Design review of a minibinder against a Cytophagales STAS/SEC14 domain protein

The target is a STAS/SEC14 domain-containing protein from Cytophagales, and the sequence used here may be one domain of it.

Target sequence: MIHHVNNEFGSVCLTVEYDEKSQWVFYQWKGFIRMQDIKTGYNKIIEQVAENNAVAVLADHSQIVGPWNEANDWLTNDWTPRAIEAGMFYWAINTGNDLFSNISLEMFLSENSQGKYKVQVFEQLADASKWITNRIMLDPNPKKPASIQSTTQKKLPNPSKQIEENKSQIVNENNSTKSQGKRL

Its site combines a largely hydrophobic helix face, edged with glutamates, and neighbouring loops that carry aromatic side chains. The binder is a 67-residue miniprotein that lays two helices across this surface.

Starting design: MSEEERREELKRELEEAMQEYYEDLFSAIKDANDPEKKEKLDKSGRKLVKAYKEYRRDRDERERRRR

Predicted structure:
Amino acid sequence: MIHHVNNEFGSVCLTVEYDEKSQWVFYQWKGFIRMQDIKTGYNKIIEQVAENNAVAVLADHSQIVGPWNEANDWLTNDWTPRAIEAGMFYWAINTGNDLFSNISLEMFLSENSQGKYKVQVFEQLADASKWITNRIMLDPNPKKPASIQSTTQKKLPNPSKQIEENKSQIVNENNSTKSQGKRL
Amino acid sequence: MSEEERREELKRELEEAMQEYYEDLFSAIKDANDPEKKEKLDKSGRKLVKAYKEYRRDRDERERRRR
């Protein structure tokens, strides 16, 4: 079953699904996200981890637009400990080319480098899924606190291009009226 | 200023610039026809790029020293 979260513009900003064959919770963020969306969506992710006894989370951040680092303190101090307690141990994150979203992730990971779970960042979803499949295969019930930390930073995209791409996304989001209901 | 104090200052400045850009971005989405909001977004975007470059430069220098 695929769960949806809508942003304040009425567009779907998160999908969450447990993939029973692959044994991971898969989620995808899309577009502009704010603190309320983030809390609602990440709590849904924990629910899917707990309900399915999942140890692995596959994340697709490649379609996030703009920064989301306002949530980093909450993610570090509240969400991550609860996700670990719920069973998350492997977290594979596929990124895209949005510079500010990637900066938000970089700042989050630098605060969470203490090794209580295994997280790795990828530029293609296929590589992320391959890594997490190998982790599940080698250690399907991990209890260890120490882990290899995430890959260091990817090469940064051109910052001027990112600013222009985000302005282009403004037009796309404004033109979108496909939500079930409009709000202010 | 110590290395830790400078790192925290640069991080705080980056966080502030990201938040400013984020608010300008959402403001421009809500009023996509307003050239003033687009200009404000351009300004905060350039500030954010500058803040990130300083943050990254300092972090890269600290990592070289730890070797």

In the starting complex, binder helix 1 runs from target M107, I103 and F100 across to the loop residues P67, F32 and F9. Binder helix 2 meets target F100, I103 and E106, along with part of the target's C-terminal stretch. All structures and outcomes described here come from computation, and none has been checked by experiment. Each variant carries one binder mutation and is compared with the reference, the best design up to that point.

1. G45→D puts a carboxylate on binder helix 2, where the glycine only grazes target I163. The mutation is predicted to be harmful and is dropped. The variant has no reliable docked arrangement, so its contacts cannot be read. A likely reason is that glycine leaves room for a close approach, whereas aspartate brings bulk and charge next to a hydrophobic side chain.

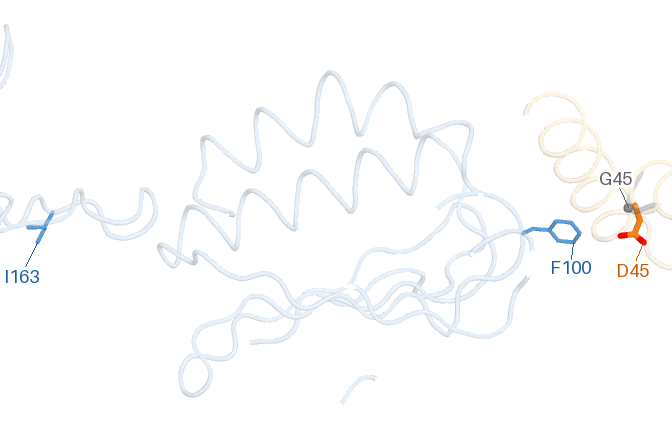
Binder G45→D near target F100 and I163, with the old residue in gray, the new one in orange and target residues in blue. In every panel, a dashed line is a polar contact in that particular model; only those that persist from model to model count as bonds in the text.

2. K11→L replaces a helix 1 lysine that lies against target M107 and forms a salt bridge with target E111. The modelled interaction is about as strong as before, and the reference stays. Leucine keeps the M107 contact without the salt bridge, while a few contacts elsewhere rearrange. That charge pair appears dispensable in this pose.

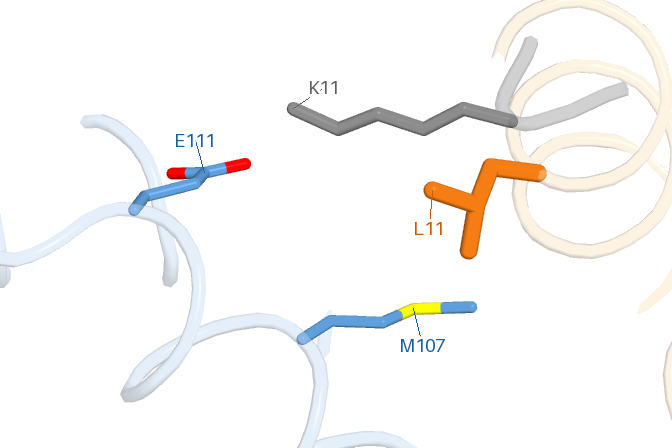
Binder K11→L with target M107 and E111.

3. K30→R exchanges one positive side chain for another at a helix 1 position that brushes target E8 and F9. The mutation is predicted to be harmless, but brings no gain and is not kept. Arginine makes only glancing contact with target N174, and binder D42 comes near the like-charged target E164. Position 30 is probably too peripheral for so conservative a swap to matter.

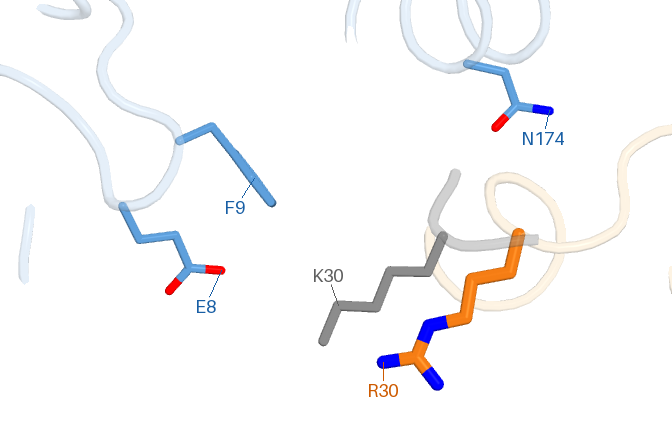
Binder K30→R with target E8, F9 and N174.

4. Y21→R alters a helix 1 tyrosine that rests on target P67 and F100 and hydrogen-bonds to target N166. This variant is a poorer predicted binder, so tyrosine stays. The model cannot place it on the target with confidence. Proline and phenylalanine both pair well with an aromatic ring, and a flexible, charged arginine is presumably a poor substitute.

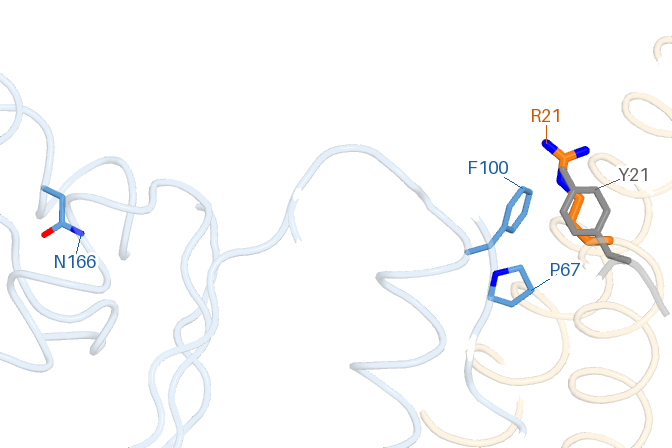
Binder Y21→R among target P67, F100 and N166.

5. E15→Y removes a helix 1 glutamate that touches target M107 and sits close to the negative charge of target E111. The modelled interface neither improves nor deteriorates, and the reference is unchanged. The tyrosine still meets M107 and adds a backbone hydrogen bond to target N69, but binder K11 loses its salt bridge with E111. These changes may offset one another, or each may count for little.

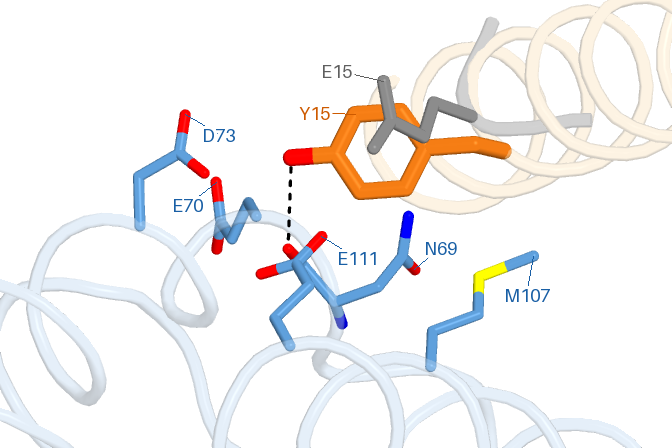
Binder E15→Y with target N69, E70, D73, M107 and E111.

6. L14→N places a polar amide where a helix 1 leucine leans on target M107. The modelled interaction gets weaker, and the mutation is discarded. No dependable pose emerges. Asparagine is not far from leucine in shape, which suggests that the loss of hydrophobic character beside the methionine is responsible, although its lower helix propensity could contribute.

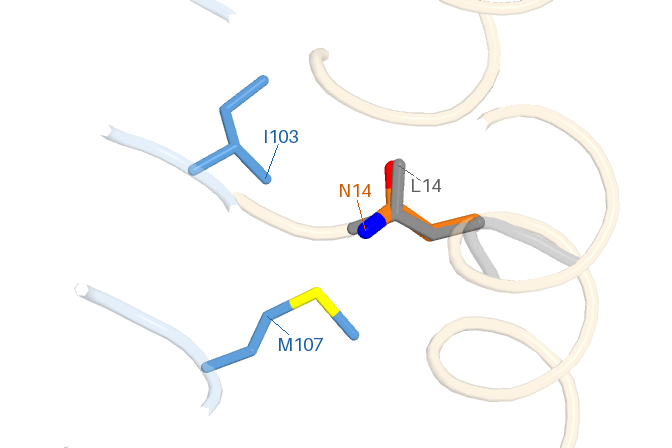
Binder L14→N, superimposed on the reference pose, beside target I103 and M107.

7. M18→Y changes a helix 1 methionine nestled among target P67, N69, I103 and S104. By the model, the variant is less likely to bind, and methionine is retained. The binder's placement becomes uncertain. Methionine can bend to fit the space between the target's loop and helix, where a broad, rigid ring probably cannot.

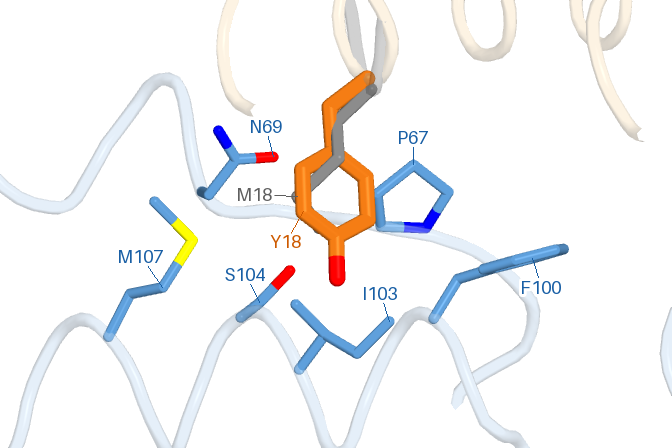
Binder M18→Y, superimposed on the reference pose, among target P67, N69, F100, I103, S104 and M107.

8. Y52→H substitutes a smaller ring for a helix 2 tyrosine that contacts target I103 and L156 and hydrogen-bonds to target E106. The modelled interface improves greatly, and this variant becomes the reference. Histidine keeps the I103 contact and the hydrogen bond, and now also lies against target E106 and P159. The pose shifts: binder K11 pairs with target D73, binder Y21 reaches target I163 and binder Y22 meets target F32. Binder E15 moves away from the like charge of target E111, while binder M18 leaves target P67 and S104. The shorter side chain may let the helices settle more favorably while still reaching E106, though no single contact can be credited.

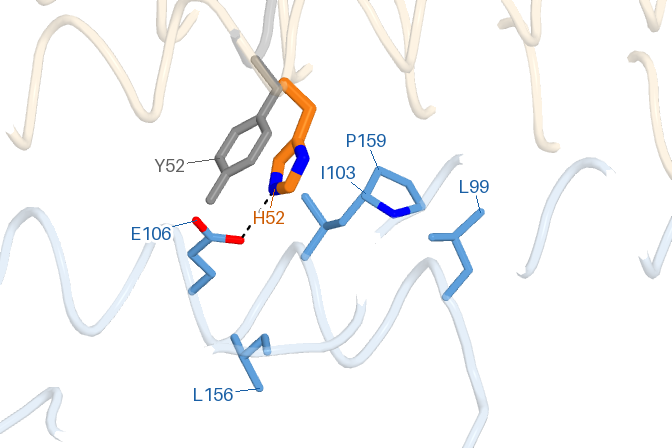
Binder Y52→H with target L99, I103, E106, L156 and P159.

9. R59→A truncates a helix 2 arginine that forms a salt bridge with target E106 and both touches and hydrogen-bonds to target S110. Predicted binding is essentially unchanged, and the reference keeps its arginine. Alanine scarcely reaches S110. Binder Y55 gains a hydrogen bond to the backbone of target M107, and binder Y22 loses contact with target F32. The arginine's polar contacts seem to add little, perhaps because water competes for them at the edge of the site.

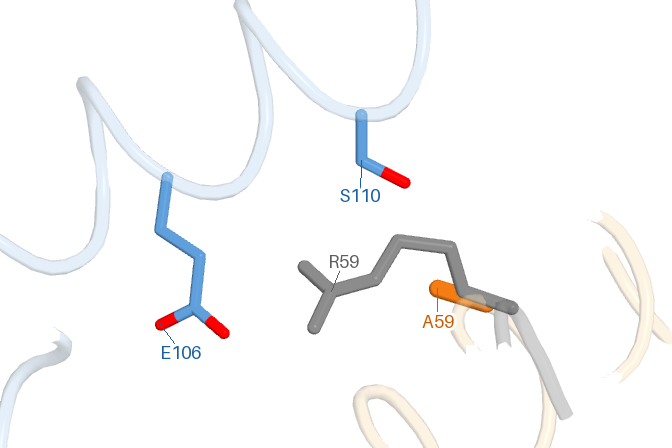
Binder R59→A beside target E106 and S110.

10. K11→W puts a large aromatic ring in place of the lysine, which in the current reference forms a salt bridge with target D73. The variant is a far poorer predicted binder and is set aside. It yields no trustworthy bound structure. Since leucine is tolerated here in variant 2, tryptophan's bulk is a plausible cause. That comparison uses a different reference, however, so loss of the D73 pairing may also matter.

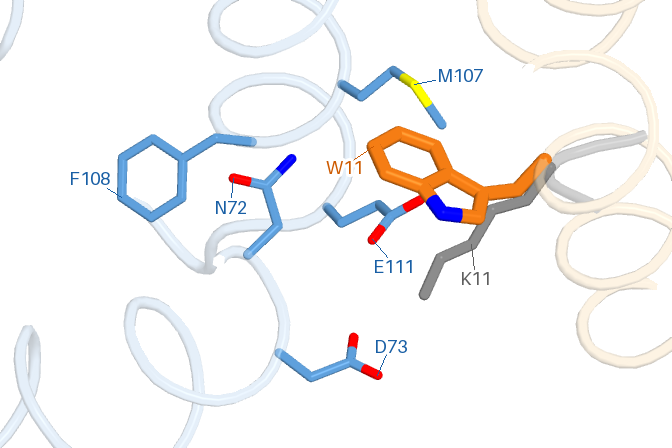
Binder K11→W, superimposed on the reference pose, with target N72, D73, M107, F108 and E111.

11. L14→F enlarges the helix 1 leucine, which now sits against both I103 and M107 of the target. The modelled interface deteriorates sharply, and leucine stays. The model finds no convincing way to seat the variant. Together with the asparagine result, this suggests that position 14 needs both hydrophobicity and a size and shape close to leucine's.

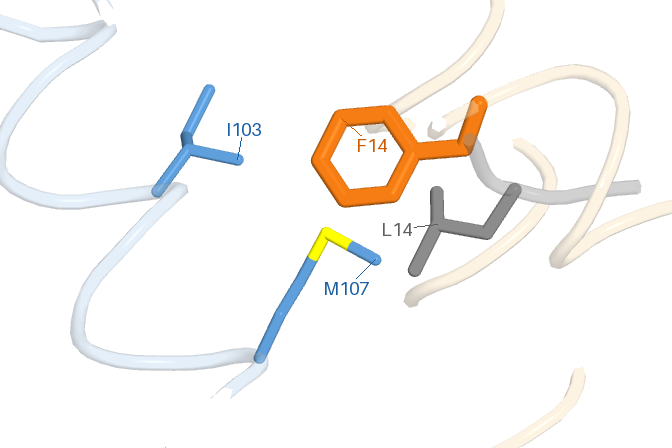
Binder L14→F beside target I103 and M107.

12. Y55→V replaces a helix 2 tyrosine that covers target M107 and S110 and hydrogen-bonds to target E111. The mutation is predicted to be very harmful and is not carried forward. The resulting pose is too uncertain to interpret. Valine has neither the ring's reach nor its hydroxyl, and its β-branching suits a helix less well, so several causes are possible.

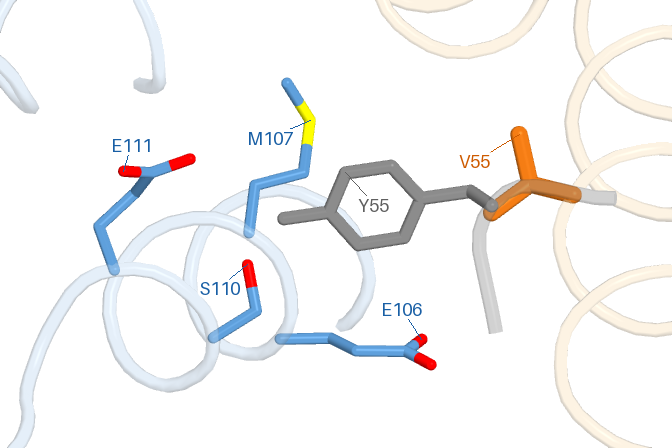
Binder Y55→V with target E106, M107, S110 and E111.

13. Y55→A cuts the same tyrosine back to a methyl group, removing the ring and hydroxyl that meet target M107, S110 and E111. The modelled interaction gets much weaker, and tyrosine is retained. Again there is no reliable placement. Alanine favors helices, so the lost tyrosine contacts explain both results better than helix disruption does. Neither variant separates the ring's contribution from the hydroxyl's.

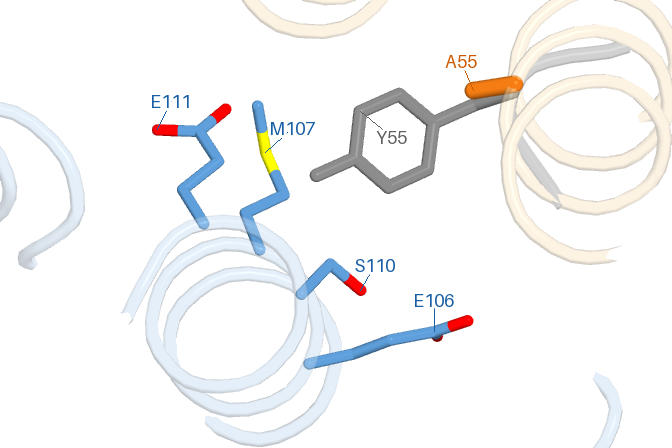
Binder Y55→A, superimposed on the reference pose, with target E106, M107, S110 and E111.

14. L48→Y introduces a phenol ring where a helix 2 leucine touches target I103. By the model, this variant is far less likely to bind, and the reference stands. No well-defined complex is predicted. The space facing the target's hydrophobic helix is probably too tight for tyrosine, and may offer its hydroxyl no partner.

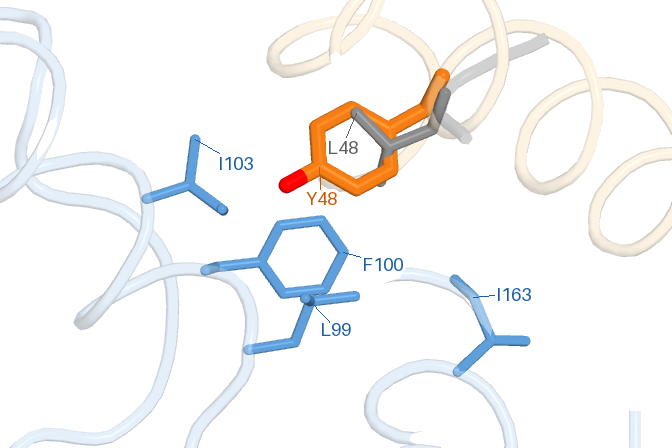
Binder L48→Y among target L99, F100, I103 and I163.

15. N33→D adds a negative charge in the loop between the binder's helices, where asparagine only skims target N174. The variant is about as good a predicted binder as the reference and is not adopted. Aspartate has no consistent contact with the target, while binder L25 picks up target I170. The charge is likely tolerated because it stays in solvent.

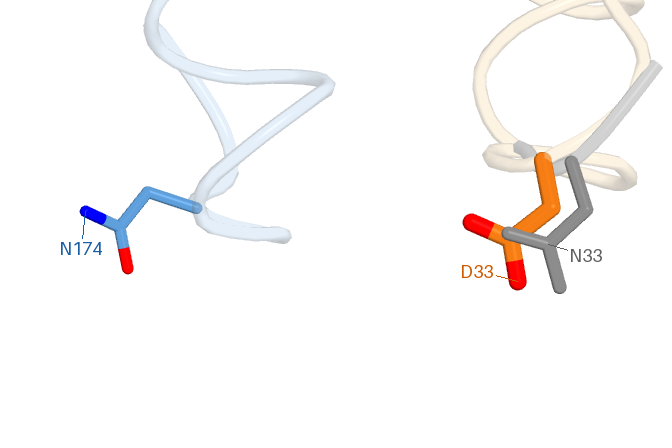
Binder N33→D near target N174.

16. N33→Q lengthens the same loop asparagine, at the fringe of target N174, by one methylene. The modelled interface deteriorates, so asparagine stays. Glutamine makes the same faint contact with N174, and the contacts do not explain the result. One possibility is that the loop prefers the shorter shape shared by asparagine and aspartate.

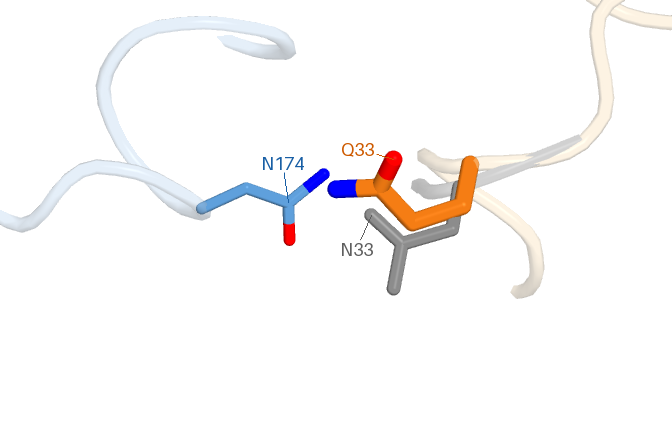
Binder N33→Q near target N174.

17. L48→V shortens the helix 2 leucine that rests on target I103. The mutation is predicted to be helpful, and the variant becomes the reference. Valine sits against target F100 instead, and the pose shifts. Binder M18 regains target P67 and S104, and binder Y21 meets P67 while giving up target I163 and N166. The salt bridge between binder K11 and target D73 is lost. Given the tyrosine result at this position, a compact hydrophobic side chain probably fits best, letting helix 1 settle onto the target's P67 loop.

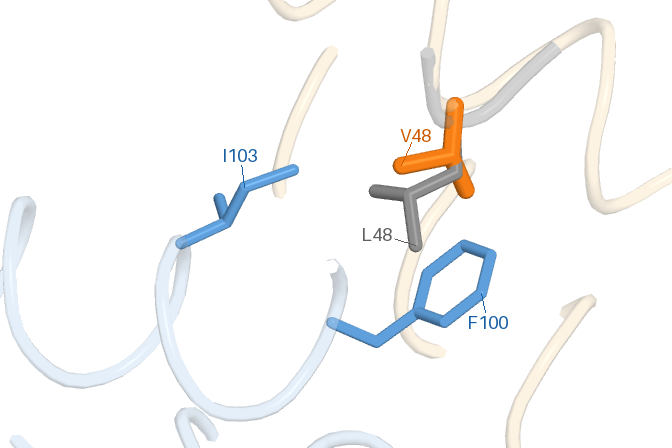
Binder L48→V, with the earlier binder superimposed on the variant's pose, beside target F100 and I103.

The best design overall is variant 17, which carries Y52→H and L48→V. It is a far better predicted binder than the starting design, and its interface is modelled with confidence.

Final design: MSEEERREELKRELEEAMQEYYEDLFSAIKDANDPEKKEKLDKSGRKVVKAHKEYRRDRDERERRRR

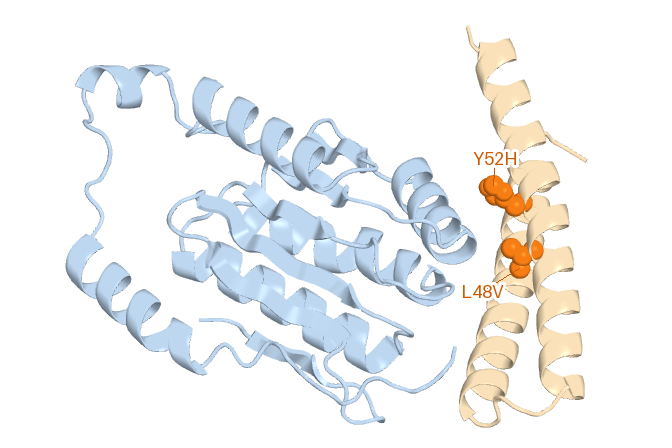
The whole final complex, with the target in pale blue, the binder in pale orange and the side chains that differ from the start as orange spheres.

The predictions favor a closely fitted hydrophobic core over target P67, F100, I103 and M107. On the binder, that means leucine at 14, flexible methionine at 18, tyrosine at 21 and compact valine at 48. Beside this core they favor rings that can also hydrogen-bond: binder H52 against target I103 and E106, and binder Y55 over target M107, bonding to target S110 in the final pose. Binder Y22, L25, F26 and I29 cover the target's loops around F32, but no variant tests them.

The rim appears more forgiving. Binder R7 and K11 pair with target E111, and binder R59 with target E106, yet on earlier references leucine at 11 and alanine at 59 are predicted to be harmless, as are tyrosine at 15, arginine at 30 and aspartate at 33. The predictions argue against large aromatics at binder positions 11, 14, 18 and 48, asparagine at 14, arginine at 21, aspartate at 45, glutamine at 33 and small side chains at 55.